Minibinder variants against a Prunus histidine-containing phosphotransfer protein

The binder covered a mostly helical face of the histidine-containing phosphotransfer protein from Prunus, a surface where hydrophobic side chains lay among small polar residues and scattered charges.

Target sequence: MSGKELGQELKELVSSLQDQGILDEQFDQMKAVQNEQNPCFVVNLITTFLGDAENILAQLRTYLSAEDPDEVNYHQVATLALTLKGSSSSVGGCRMALACSQLRDVSDVNDHEGCIIVLDLVNQQFLILRENLNHIVQMELAIHEKEVKRRNM

The 92-residue minibinder met this face with helices 1 and 4.

Starting design: SNAVYDEPTALLLALVRKRFPDNPRLQEQARRLEEAVDSPDDNLGEEIERELDELLGLLEPVAEDRAAGFRLLIQIQIEREKEKARRERERQ

Predicted starting complex, target first:
């Protein structure tokens, strides 16, 4: 498959994800930063985001797994939710960002049961986003590989 | 290369330009950060970090979640670049 055909397939994938509401227009703004001087921009930023998100979700699970709900540090849960909301928004993950906002809301009122329920929602949205972002990363890598080979000819 | 902090920092600059075109303090600070990123000097890291912290401080009251998200994204990138520079020095 040519690099031109891969580029068109990537555009169609992104458009489909935007039609489903998994991504919004912030993804386009992120991709627009990529250029010849920074050709791996999208791959690198998505990879960083996914690693950060995995780490934050692990910390959230740890805080909310306390045996005594009164021992949970709800302020820290809210802080982590705010951070994840911001990074998700910046890569265009609008459904993920909304779930993070809901987690912050329930943590702000120390609602332990609400935090458990909403964290599961955040995780569900992350799994959907991660799968699709990984697909985009694989297509970006394939496009980059073809560009490198073409230049080395 | 002068493009050392490009991914999260470039995205932040694009966001500030697109979302806050009428905020002169944010625009001026974004300009200062751009100049720091474009500098060819090997002490870039301290100047970039200072101008970046200032920009994020100005962003926080108008977009708290974005400021928090960018602080995380950028801190990890800074640590990667410091580790890469350390390995380069050890080879010499």
């Amino acid at each position: 498959m040519s690099g031109k055909e891969l580029g068109q397939e990537l555009k169609e994938l992104v458009s489909s994800l935007q039609d489903q509401g998994i991504l919004d227009e912030q993804f386009d703004q992120m991709k627009a930063v990529q250029n010849e001087q920074n050709p791996c921009f999208v791959v690198n930023l998505i990879t960083t985001f996914l690693g950060d998100a995995e780490n934050i979700l692990a910390q959230l699970r740890t805080y909310l797994s306390a045996e005594d709900p009164d021992e949970v540090n709800y302020h820290q849960v809210a802080t982590l939710a705010l951070t994840l909301k911001g990074s998700s928004s910046s890569v265009g993950g609008c459904r993920m960002a909304l779930a993070c906002s809901q987690l912050r809301d329930v943590s702000d009122v120390n609602d332990h049961e609400g935090c458990i329920i909403v964290l599961d929602l955040v995780n569900q949205q992350f799994l959907i986003l991660r799968e699709n972002l990984n697909h985009i990363v694989q297509m970006e890598l394939a496009i980059h590989e073809k560009e490198v080979k073409r230049r080395n000819m | 290369s002068n493009a050392v902090y490009d991914e999260p920092t470039a995205l932040l600059l694009a966001l500030v330009r697109k979302r806050f075109p009428d905020n002169p303090r944010l625009q001026e600070q974004a300009r200062r950060l751009e100049e720091a990123v474009d500098s060819p000097d090997d002490n870039l890291g301290e100047e970039i970090e200072r101008e970046l912290d200032e920009l994020l401080g100005l962003l926080e009251p108008v977009a708290e979640d974005r400021a928090a998200g960018f602080r995380l994204l950028i801190q990890i990138q800074i640590e990667r670049e410091k580790e890469k520079a350390r390995r380069e020095r050890e080879r010499q």

All structures and outcomes here were computed predictions, and none was measured at the bench. Each variant was compared with the template, the best design up to that point. Mutations always refer to the binder.

1. Leu11→Ser, in helix 1, gave a far poorer predicted binder. The leucine had rested against the target's Met30, Leu45 and Ser90, and the variant could not be placed with confidence. A small hydroxyl side chain probably left this largely greasy patch uncovered.

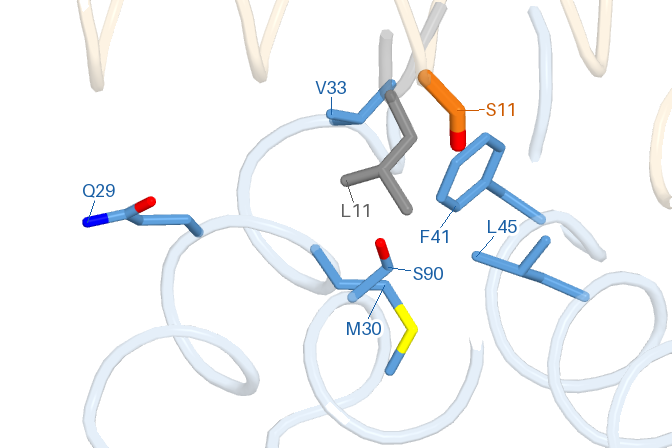
Leu11→Ser laid onto the template's pose, with the old side chain in gray, the new one in orange, and target residues including Met30, Leu45 and Ser90 in blue. These views use one predicted model apiece and draw its polar contacts as dashes; only those that persist from model to model count as bonds in the text.

2. Glu7→Leu, a turn earlier, was predicted to weaken binding greatly. Glutamate had lain against the target's Phe41 and hydrogen-bonded to its Asn44. Leucine offered a nonpolar surface but no hydrogen-bond acceptor, which may be why no reliable pose emerged.

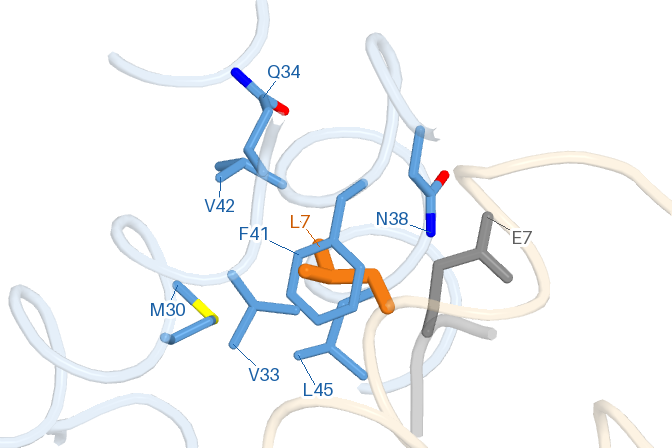
Glu7→Leu on the template's pose, near target Asn38, Phe41 and Leu45.

3. With Asp65→Tyr, in helix 4, predicted affinity was much lower. Aspartate had formed a salt bridge with the target's Lys85 while touching Leu82 and Gly86 on the same helix. The variant's placement was uncertain, and either the lost charge or the bulky ring could have been responsible.

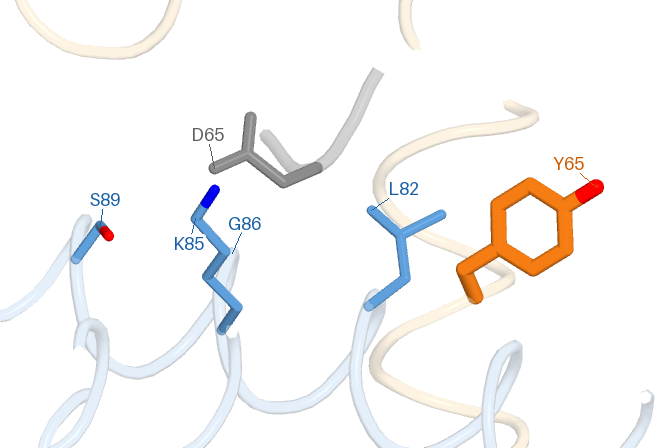
Asp65→Tyr on the template's pose, beside target Leu82, Lys85 and Gly86.

4. Glu64→Ile, next door, was predicted to be very harmful. Glutamate had leaned on the target's Leu82 and paired with its Arg104. Isoleucine might have suited the leucine but could not replace the salt bridge, and the complex was left poorly defined.

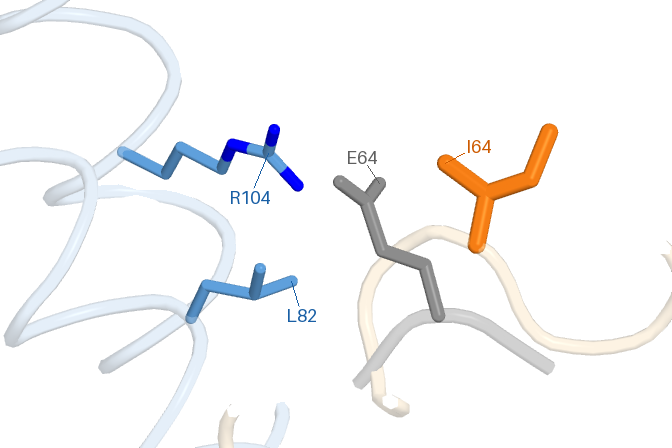
Glu64→Ile on the template's pose, with target Leu82 and Arg104.

5. Glu64→Gln also made a far poorer predicted binder, with no dependable pose. Glutamine preserved the size and much of the hydrogen-bonding ability of glutamate. Both substitutions therefore suggested that the negative charge facing the target's Arg104 was what mattered.

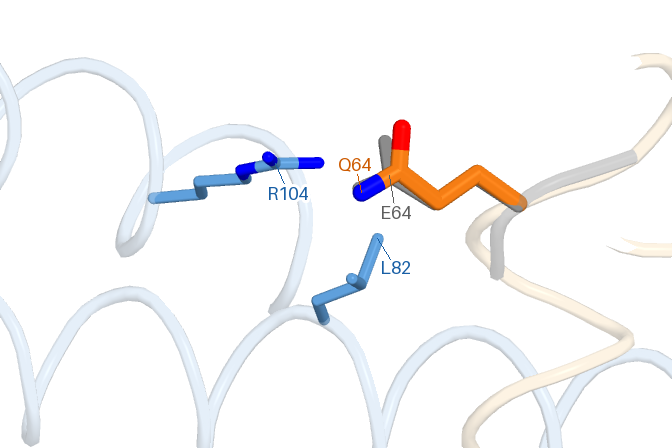
Glu64→Gln on the template's pose, with target Leu82 and Arg104.

6. The Leu11→Phe variant was predicted to bind more weakly. It found no convincing arrangement to replace leucine's fit against the target's Met30, Leu45 and Ser90. Hydrophobicity alone seemed insufficient, perhaps because the rigid ring was too large for the space.

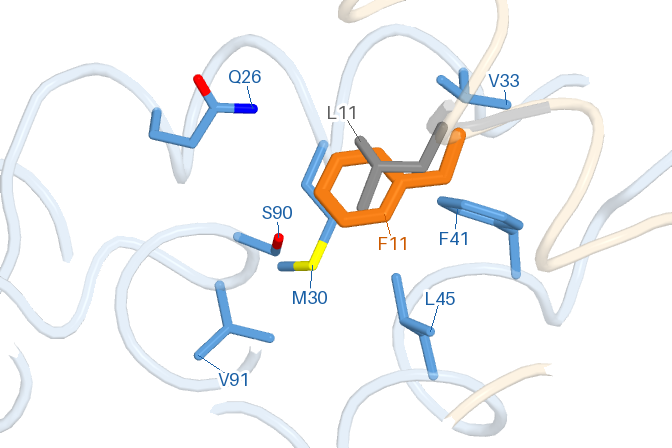
Leu11→Phe among target Met30, Val33, Phe41, Leu45 and Ser90.

7. Leu73→Val, in helix 4, lowered predicted affinity sharply. Leucine had reached the target's Phe49 and Ser87, whereas the variant could not be positioned reliably. Valine's shorter reach and lower helix propensity were both plausible causes.

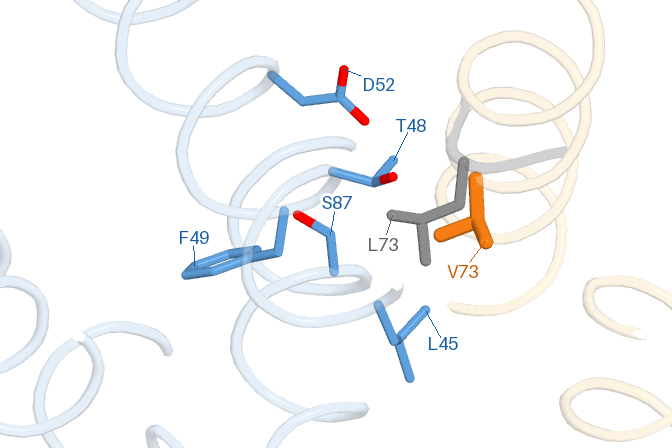
Leu73→Val on the template's pose, near target Thr48, Phe49 and Ser87.

8. Leu72→Pro, also in helix 4, produced a far better predicted binder and became the template. Proline kept leucine's contacts with the target's Asp52 and Thr83 but gave up Ile56. Elsewhere, binder Arg66 gained a hydrogen bond to target Gln26, binder Glu7 reached target Leu45, binder Leu73 traded target Phe49 for Asp52, and binder Ala68 left target Thr83. Proline usually strains a helix, but here it may have let the binder settle differently against the surface.

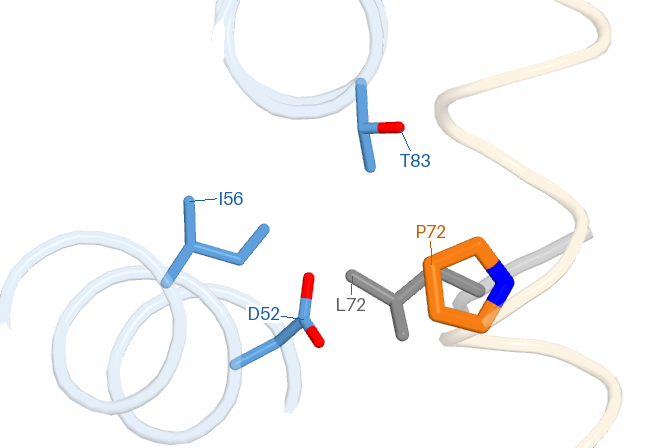
Leu72→Pro beside target Asp52, Ile56 and Thr83.

9. Arg19→Lys, in helix 1, was predicted to be harmless but offered no gain and was not kept. Both side chains only grazed the target's Gln26 and Gln29, so exchanging one long positive residue for another at the rim probably altered little.

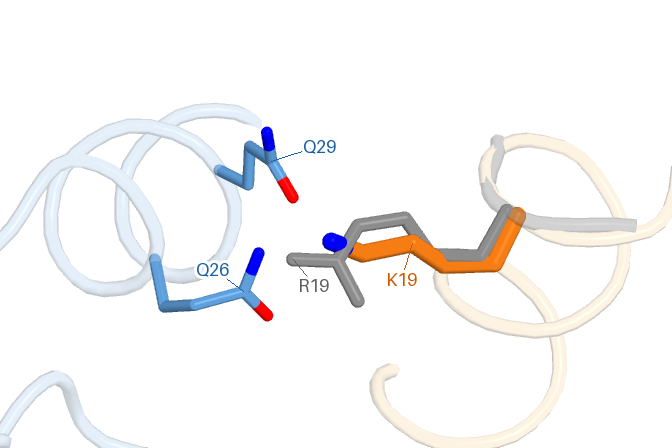
Arg19→Lys near target Gln26 and Gln29.

10. Ala68→Ser, in helix 4, was predicted to weaken binding severely. The alanine methyl had sat against the target's Leu82, and with serine the pose became uncertain. A hydroxyl there was probably costly to bury against a nonpolar neighbor.

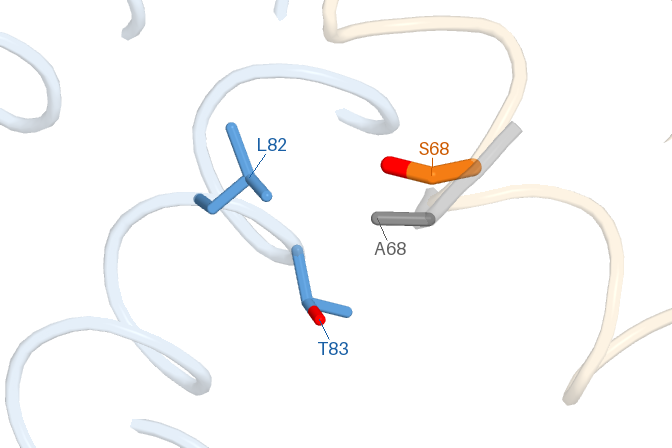
Ala68→Ser on the template's pose, with target Leu82 and Thr83.

11. Leu11→Phe, now on the Pro72 template, gave much lower predicted affinity. Leucine had still been touching the target's Met30, Leu45 and Ser90, and phenylalanine again yielded no trustworthy complex. The change in helix 4 had apparently made no room for a ring here.

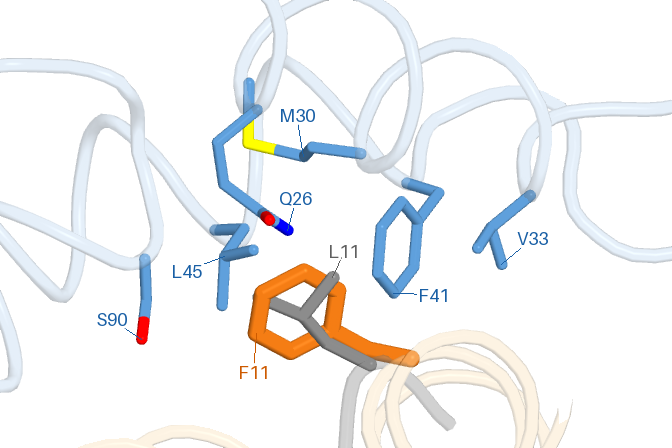
Leu11→Phe with target Met30, Val33, Phe41, Leu45 and Ser90.

12. Asp6→Arg, in helix 1, was predicted to strengthen binding greatly and was carried forward with Pro72. Aspartate had made no steady contact, and arginine merely brushed Asn38 in a target loop. Nearby, binder Glu7 moved against target Asn38 and eased off Asn44 and Leu45, while keeping its hydrogen bond to Asn44. Binder Leu11 gained target Val33 and Phe41, and binder Pro8 lost target Leu45. The benefit may have come from this reseating of helix 1, or from a positive charge approaching a target that was acidic overall.

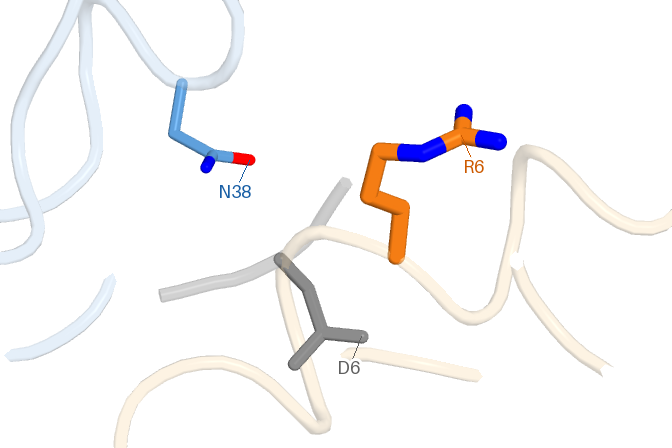
Asp6→Arg near target Asn38, with the old binder laid onto the new pose.

13. Glu7→Arg was a far poorer predicted binder. Glutamate had fitted against the target's Asn38 and Phe41 and hydrogen-bonded to Asn44; arginine gave no clear pose. As with leucine, the likeliest problem was losing a well-placed hydrogen-bond acceptor.

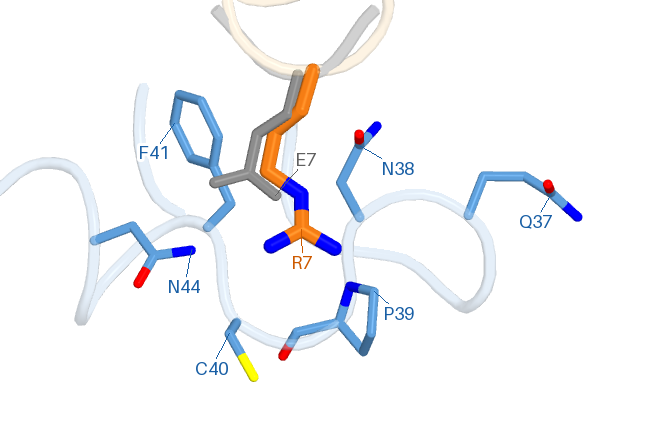
Glu7→Arg on the template's pose, near target Asn38, Phe41 and Asn44.

14. Pro72→Arg left predicted affinity about the same, so proline stayed. Arginine retained the target's Asp52 and Thr83, recovered Ile56 and added a salt bridge to Asp52, while binder Ala68 regained target Thr83. The cost of stripping water from exposed charges may have offset the bridge. Because arginine touched the same residues as the original leucine, the contacts did not fully explain why proline had done so much better than leucine.

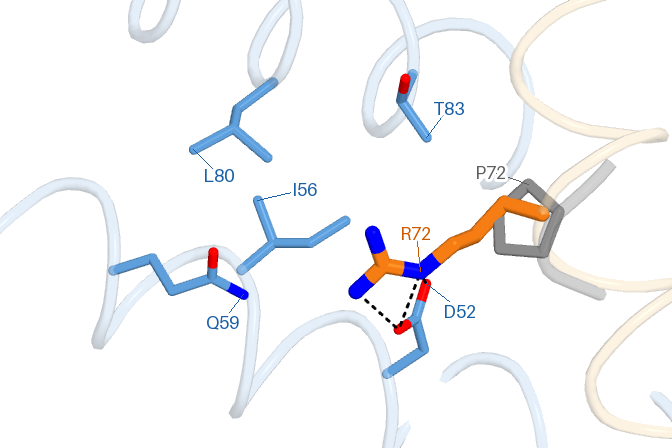
Pro72→Arg beside target Asp52, Ile56 and Thr83.

15. The Arg6→Pro variant was predicted to bind far more weakly. Proline made no lasting contact, and much of the helix 1 rearrangement was undone: binder Glu7 lost target Asn38, and binder Leu11 exchanged target Val33 and Phe41 for Leu45. This suggested that arginine did more than remove aspartate's charge, although proline's backbone constraints could also have contributed.

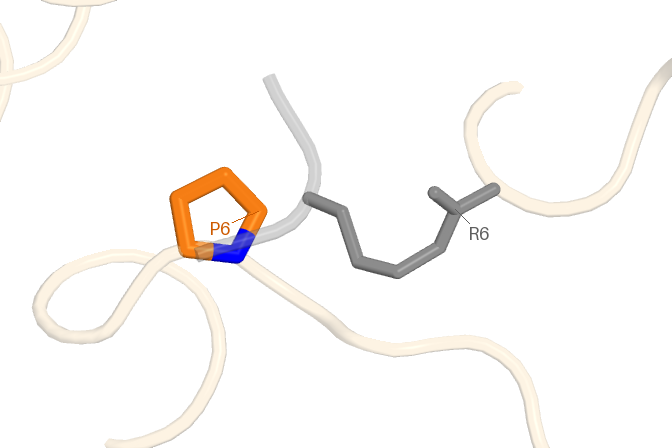
Arg6→Pro with the old binder laid onto the new pose and no target residue close enough to draw.

16. Ile76→Leu, in helix 4, was predicted to be neutral and was not adopted. Both isomers lay against the target's Thr48 and Asp52, so the position of the branch seemed unimportant here.

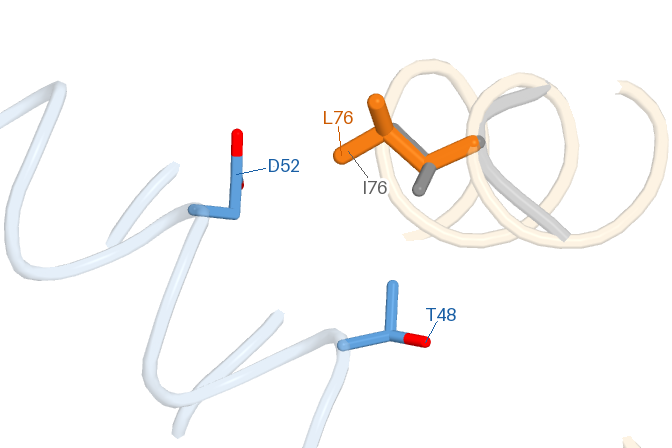
Ile76→Leu beside target Thr48 and Asp52.

17. Gly69→Thr, in helix 4, was predicted to be strongly harmful. Glycine had just skimmed the target's Thr83, Gly86 and Ser87, and the variant had no secure placement. The helices probably passed too closely to admit a branched side chain, so light contact did not mean spare room.

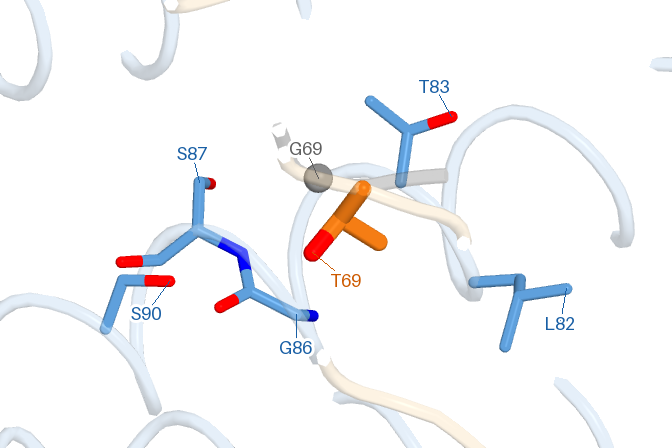
Gly69→Thr facing target Thr83, Gly86 and Ser87.

18. After Arg80→Ser, farther along helix 4, predicted affinity was far lower. Arginine had hydrogen-bonded to the target's Thr48, a distance serine was probably too short to span. With the variant's pose unresolved, it was unclear whether that bond explained the whole loss.

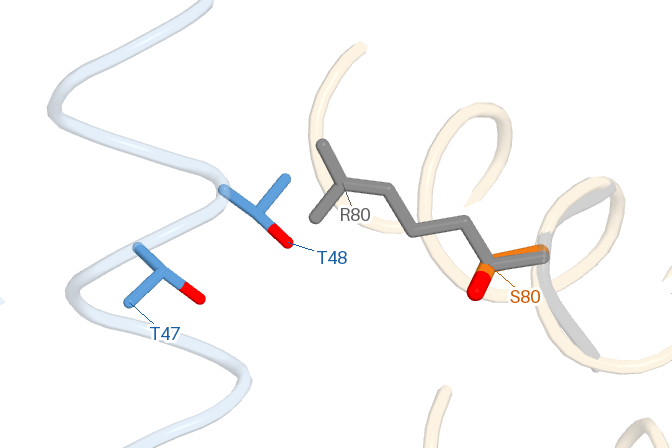
Arg80→Ser on the template's pose, near target Thr47 and Thr48.

The best design was variant 12, which carried Leu72→Pro and Asp6→Arg. It was a far better predicted binder than the start, and its interface was modelled with confidence.

Final design: SNAVYREPTALLLALVRKRFPDNPRLQEQARRLEEAVDSPDDNLGEEIERELDELLGLLEPVAEDRAAGFRPLIQIQIEREKEKARRERERQ

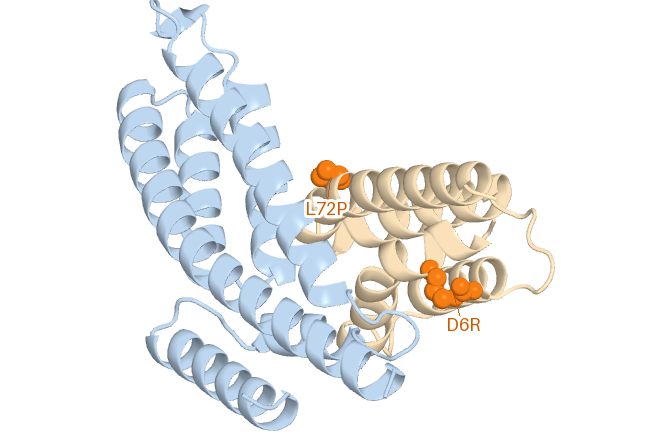
The final complex, with the target in pale blue, the binder in pale orange, and binder Arg6 and Pro72 as orange spheres.

On binder helix 1, the predictions favored Glu7 as a hydrogen-bond acceptor for target Asn44, and Leu11 as a medium-sized aliphatic group against target Val33, Phe41 and Ser90. At binder position 6, arginine was preferred to aspartate or proline despite its slight contact.

On binder helix 4, they favored negative charges at 64 and 65, opposite target Arg104 and Lys85, and the small Ala68 and Gly69 where the helices met. They also favored the reach of Leu73 toward target Phe49 and Ser87, and of Arg80 toward target Thr48. Binder Arg66 hydrogen-bonded to target Gln26 and Ser90 but was never varied. Position 72 preferred proline to leucine and accepted arginine about equally well, while 19 and 76 tolerated conservative swaps. By these predictions, the changes to avoid were removing the interface carboxylates, shortening Leu73 or Arg80, making position 11 small and polar or aromatic, and adding bulk or polarity at 68 and 69.